Editing a nanobody against an ATP synthase delta/epsilon domain

The target was a Microgenomates group protein containing the N-terminal domain of the ATP synthase F1 delta/epsilon subunit. The site combined a face of beta strands with an adjoining loop and the C-terminal tail.

Target sequence: MDTLQVRIVSPKGEVFKGEATAVSSRNSVGNFDILPQHANFVTLVRSEKIVVRLISGKAVEFKYDLAIVHAGLGKVDIYTDVPEEMTAK

Starting nanobody: QVQLVESGGGLVQAGGSLRLSCAASGYTSSIWMVGWFRQAPGKEREGVAAMLIPGDVSLYADSVKGRFTISRDKGKNTVYLQMDSLKPEDTATYYCAARDSSYRTSKFDQWGQGTQVTVSS

All structures and binding outcomes here were computed rather than measured. Residues are numbered sequentially along each chain, without an antibody numbering scheme. Each mutant was made from the best design so far, the incumbent, and compared with it.

The first mutant carried F108V in CDR3, where the binder's Phe108 lay against Pro83, Glu85 and Met86 of the target's tail. Compared with the starting design, it produced tighter predicted binding and became the incumbent. Valine kept the Glu85 and Met86 contacts but lost Pro83. Elsewhere, binder Leu59 reached target Thr87, and binder Ser106 left target Asp81. A smaller hydrophobic side chain may have let the tail settle more comfortably.

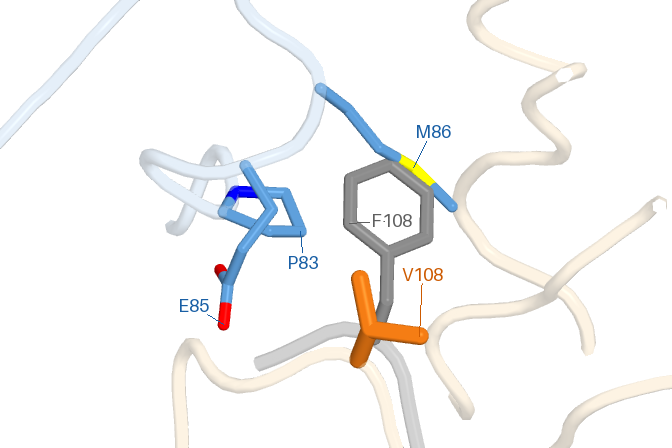
F108V beside target Pro83, Glu85 and Met86, with the old side chain gray, the new one orange and target residues blue. Here and below, any dashes link polar atoms that lie close in one sampled model; only those that persist from model to model count as bonds in the text.

Next came L52F/L59I/V108I. In CDR2, Leu52 touched target Tyr79 and Leu59 touched target Thr87, while Val108 met the target's Glu85 and Met86. According to the structural model, these edits greatly decreased binding, and they were dropped. The mutant could not be placed reliably on the target. Added bulk or altered branching may have spoiled the fit, but no single edit could be blamed.

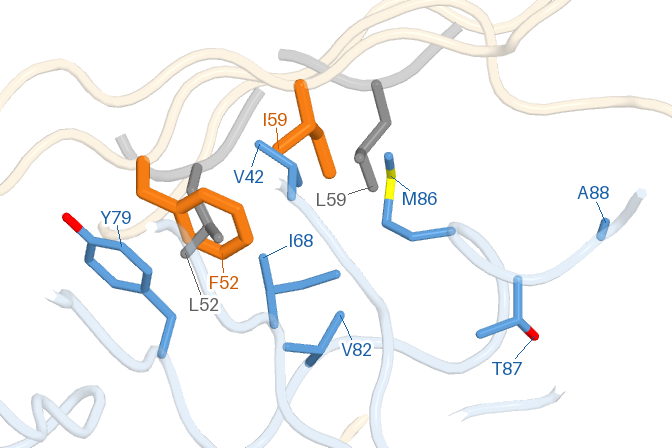
L52F and L59I near target Ile68, Tyr79 and Thr87.

G55T added a side chain to a CDR2 glycine that only grazed target Tyr79. After this edit, the predicted affinity was much lower, so glycine stayed. Threonine did rest against Tyr79, but binder Leu59 lost target Thr87. Glycine allows backbone shapes that branched residues resist, so the new contact may have come at the cost of distorting the loop.

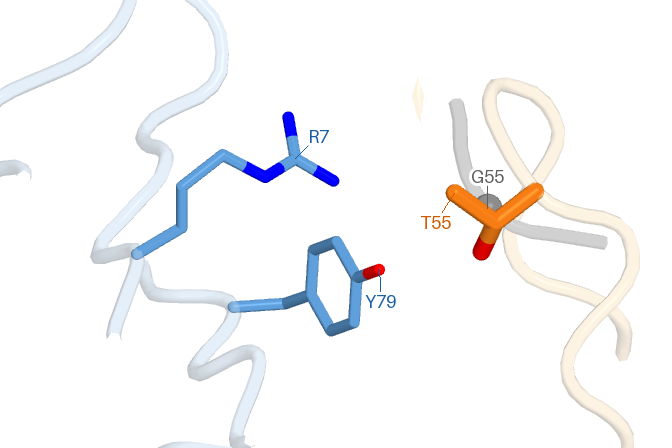
G55T with target Arg7 and Tyr79.

Y103H changed a CDR3 tyrosine that had no lasting contact with the target. Predicted binding was essentially preserved, and the incumbent stood. Histidine made no lasting contact either, which probably explains why the exchange mattered so little.

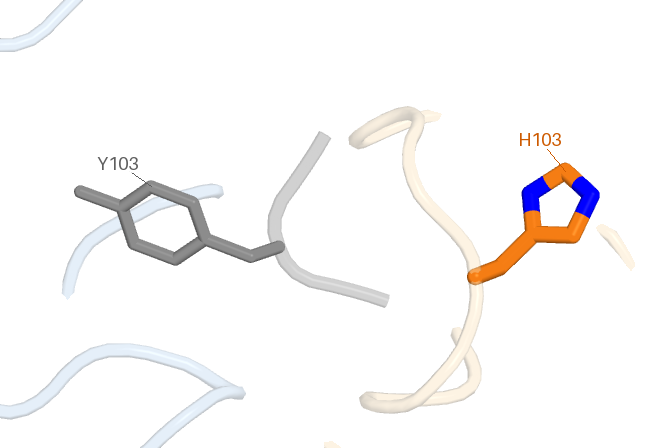
Y103H, with the old binder overlaid on the new pose and no target residue close enough to draw.

W32Y altered CDR1. Trp32 lay against the target's Val9, Ser10, Pro11, Tyr79 and Thr80, and hydrogen-bonded to the backbone of Thr80 and Asp81. The computed verdict was a gain in affinity, and the edit was kept. Tyrosine hydrogen-bonded to the backbone of Val9 and Thr80 while packing against Ser10, Pro11 and Thr80. Binder Pro54 also reached target Val9, and binder Ser101 gained a hydrogen bond to the target's Pro11 backbone. Tyrosine's hydroxyl can both donate and accept hydrogen bonds, which likely suited it to bridging these stretches of backbone.

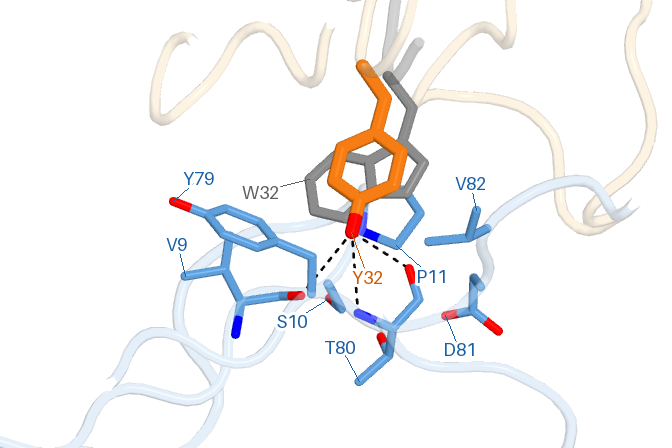
W32Y among target Val9, Ser10, Pro11, Tyr79 and Thr80.

V57E replaced a CDR2 valine that sat on Val42, His70 and Tyr79 of the target's strands. By the model's reckoning, this variant was a far weaker binder than the incumbent, and it was discarded. No dependable bound arrangement emerged. Burying a carboxylate costs it its surrounding water, and this largely nonpolar patch probably offered little in return.

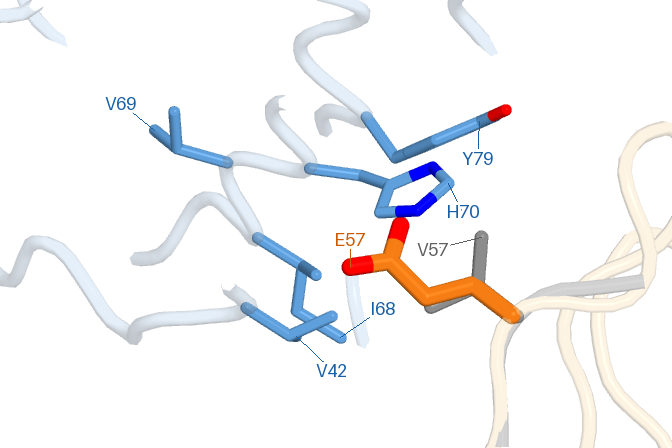
V57E placed on the incumbent's pose, near target Val42, His70 and Tyr79.

Another mutant combined L52V/V57E/K107R. Leu52 touched target Ile68 and Tyr79, Val57 occupied the patch just described, and Lys107 in CDR3 brushed target Pro83 and Glu85. Compared with the incumbent, the combination produced far looser predicted binding and was set aside. Its position on the target was again uncertain. V57E had done similar harm alone, so the result said little about its companions.

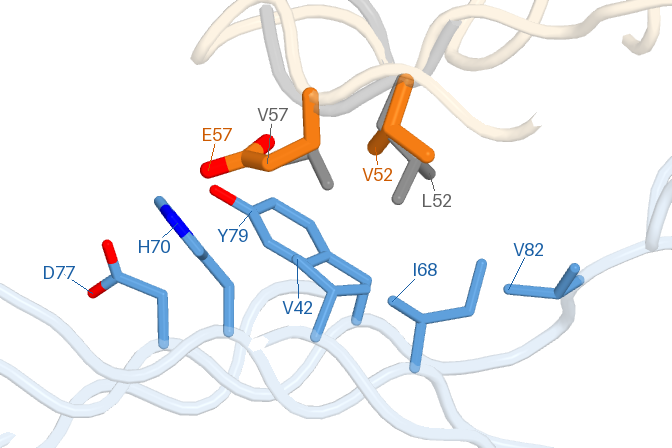
V57E and L52V placed on the incumbent's pose, near target Val42, Ile68, His70 and Tyr79.

Y32W/G35L/G55A changed the tyrosine bridging target Val9 and Thr80, along with Gly35 in CDR1, at the edge of target Met86, and Gly55, beside target Tyr79. In the structural model, these edits sharply decreased binding, and none was kept. Tryptophan bonded to the Thr80 backbone but not to Val9. Leu35 met target Pro83 and Met86, and Ala55 met Tyr79. Among other shifts, binder Met33 traded Met86 for Pro83, and binder Leu52 lost target Ile68. Filling the glycine positions may have displaced useful packing, though undoing W32Y probably contributed too.

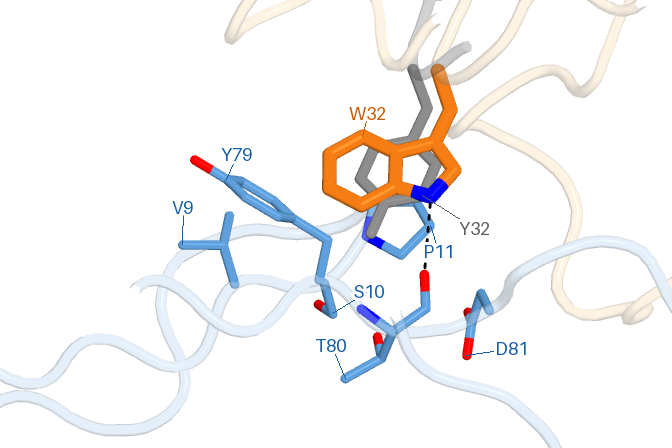
Y32W near target Val9, Pro11, Tyr79 and Thr80.

Y32Q/G35Y/S106T revisited the bridging Tyr32 and Gly35 by the target's Met86, and changed Ser106 in CDR3, which touched target Asp81. Afterwards the predicted affinity was far lower, and the incumbent remained. The model settled on no convincing complex. Losing the ring at position 32 or crowding position 35 could each have been responsible.

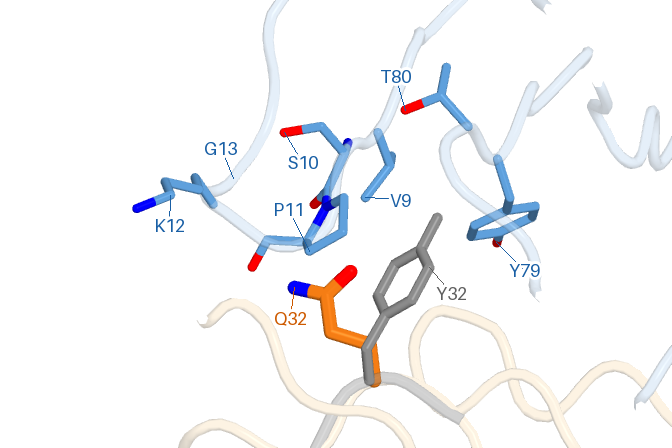
Y32Q placed on the incumbent's pose, near target Val9, Ser10, Pro11 and Thr80.

In L52V/D100T/K107R, Leu52 had touched target Ile68 and Tyr79, Asp100 in CDR3 had no stable partner, and Lys107 had skimmed target Pro83 and Glu85. Predicted binding under these edits was improved, and this mutant became the incumbent. Val52 kept only Tyr79, Thr100 grazed target Pro11, and Arg107 stayed as peripheral as the lysine. Binder Ser101 lost a hydrogen bond to the Pro11 backbone. These contacts did not explain the gain, and no edit could be credited alone. The result did support V57E as the problem in the earlier mutant that shared L52V and K107R.

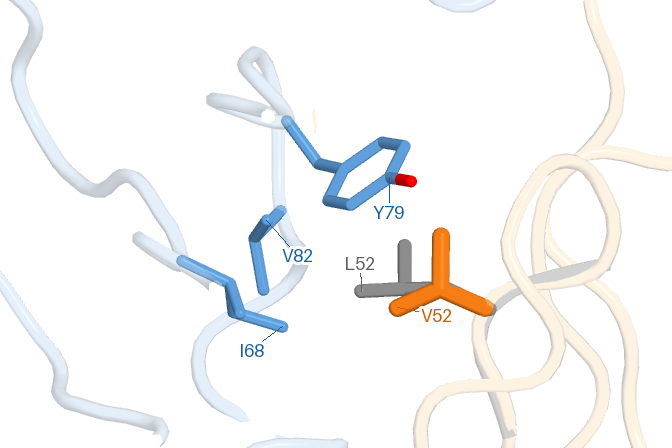
L52V with target Ile68, Tyr79 and Val82.

Y32M put a flexible, nonpolar side chain in place of the tyrosine that bonded to target Val9 and Thr80. The prediction read as a large loss in affinity, so tyrosine stayed. No trustworthy binding mode was found. Methionine has neither a flat ring nor a hydroxyl, and probably could not hold the same bridge.

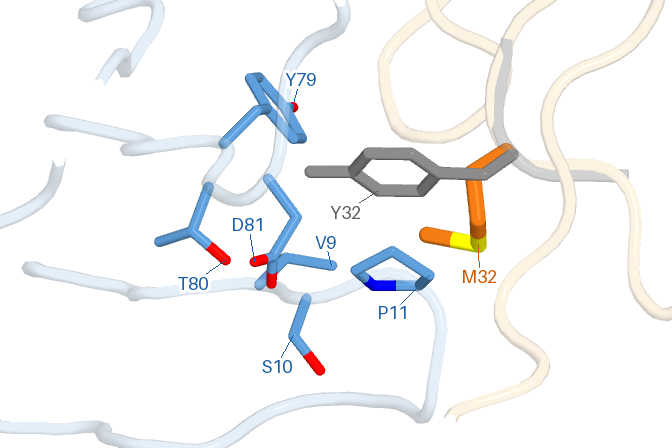
Y32M placed on the incumbent's pose, near target Val9, Pro11 and Thr80.

R107S shortened the CDR3 arginine that lightly touched target Pro83 and Glu85. By the model's reckoning, the variant was about as good a binder as the incumbent, which was retained. Serine only brushed Pro83. A positive charge here apparently contributed little, despite the nearby glutamate.

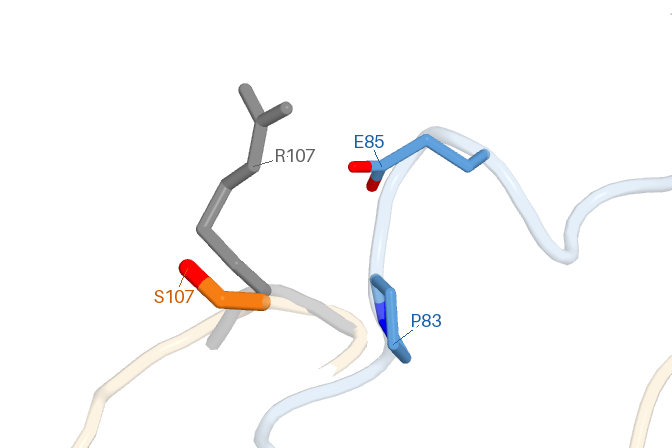
R107S beside target Pro83 and Glu85.

Y32L again replaced the tyrosine, which packed against target Ser10, Pro11 and Thr80 besides making its backbone hydrogen bonds. Against the incumbent, it produced much looser predicted binding and was dropped. The mutant had no well-defined placement. As with methionine, hydrophobic bulk alone seemed insufficient.

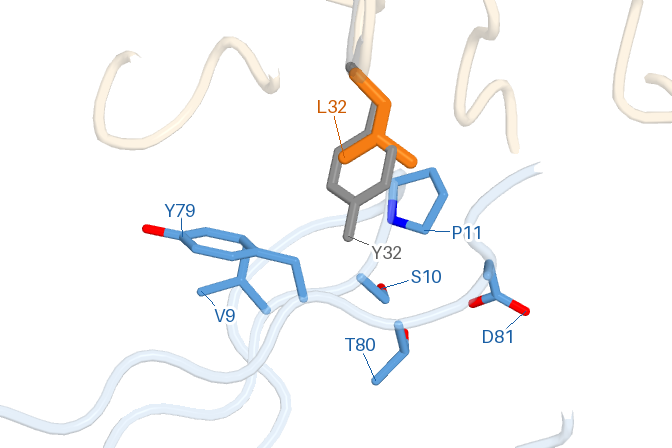
Y32L placed on the incumbent's pose, near target Val9, Pro11 and Thr80.

G35E introduced a charged side chain where the binder's glycine just reached target Met86. According to the structural model, it strongly decreased binding, and glycine was kept. Glutamate contacted Met86, but binder Phe37 lost that residue, while binder Tyr32 and Ser106 lost their packing on target Thr80 and Asp81, respectively. Leucine and tyrosine at position 35 had also appeared in poorly performing mutants, so crowding was a plausible common cause, perhaps worsened here by charge.

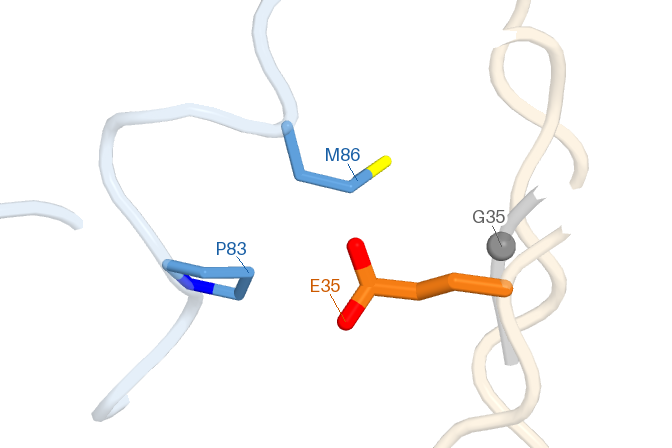
G35E next to target Pro83 and Met86.

M33I/S101W/S106N spanned CDR1 and CDR3. Met33 touched target Val82 and Met86, Ser101 touched target Pro11 and made a backbone hydrogen bond with Lys12, and Ser106 touched target Asp81. After these edits, the predicted affinity was much lower, and they were discarded. Ile33 and Asn106 kept the same partners, while Trp101 lay against Pro11 and Lys12 without the hydrogen bond. Binder Arg99 also lost its bond to the Asp81 backbone. The missing hydrogen bonds may have mattered, but the edits could not be separated.

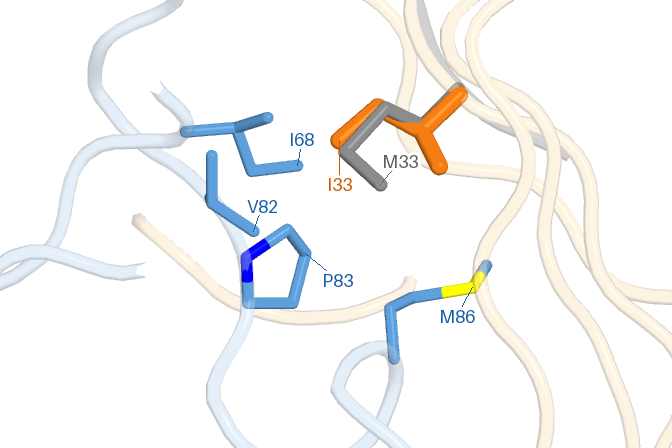
M33I with target Ile68, Val82, Pro83 and Met86.

Y32R/R99K/S106R changed the bridging Tyr32, the Ser106 beside target Asp81, and Arg99 in CDR3, which touched target Pro11 and Pro83 and bonded to the Asp81 backbone. Predicted binding was severely impaired, and the incumbent stayed. Arg106 formed salt bridges with target Asp65 and Asp81. However, Arg32 touched and bonded to Pro11 alone, Lys99 lacked the Asp81 bond, and binder Pro54, Ser101 and Val108 each lost packing. The salt bridges apparently could not offset these losses.

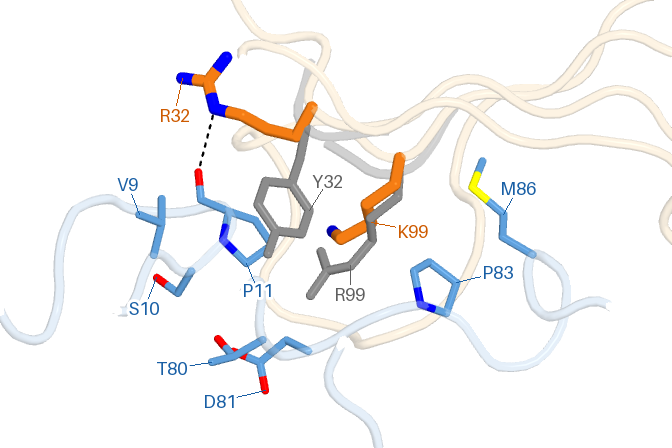
Y32R and R99K near target Val9, Pro11, Thr80, Asp81 and Pro83.

The best design overall carried W32Y/L52V/D100T/K107R/F108V. It was predicted to bind far better than the starting nanobody, with a confidently modelled interface.

Final sequence: QVQLVESGGGLVQAGGSLRLSCAASGYTSSIYMVGWFRQAPGKEREGVAAMVIPGDVSLYADSVKGRFTISRDKGKNTVYLQMDSLKPEDTATYYCAARTSSYRTSRVDQWGQGTQVTVSS

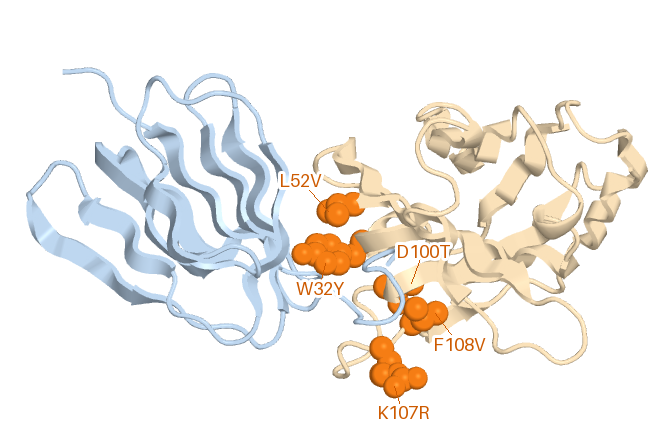
The final complex, with the target pale blue, the binder pale orange and side chains that differ from the start shown as orange spheres.

For this target, the predictions favor tyrosine at binder position 32, resting on target Pro11 and bridging the backbone of Val9 and Thr80. Tryptophan did less well, and every mutant with a nonaromatic residue there fared badly. On the strands, they favor compact hydrophobic side chains, with binder Val57 on target Val42, His70 and Tyr79, and binder Val52 and Leu59 alongside. Along the tail, binder Met33, Phe37, Ala50 and Val108 surrounded target Met86, and valine was preferred to phenylalanine at 108. Binder Arg99 and Ser101 supplied hydrogen bonds to the target's backbone at Asp81 and Lys12, while positions 103 and 107 tolerated the changes tried.

The predictions argue against glutamate at binder position 57 and against replacing the glycines at 35 and 55. Several mutants gained contacts yet lost predicted affinity, so a new contact is best judged by what it displaces.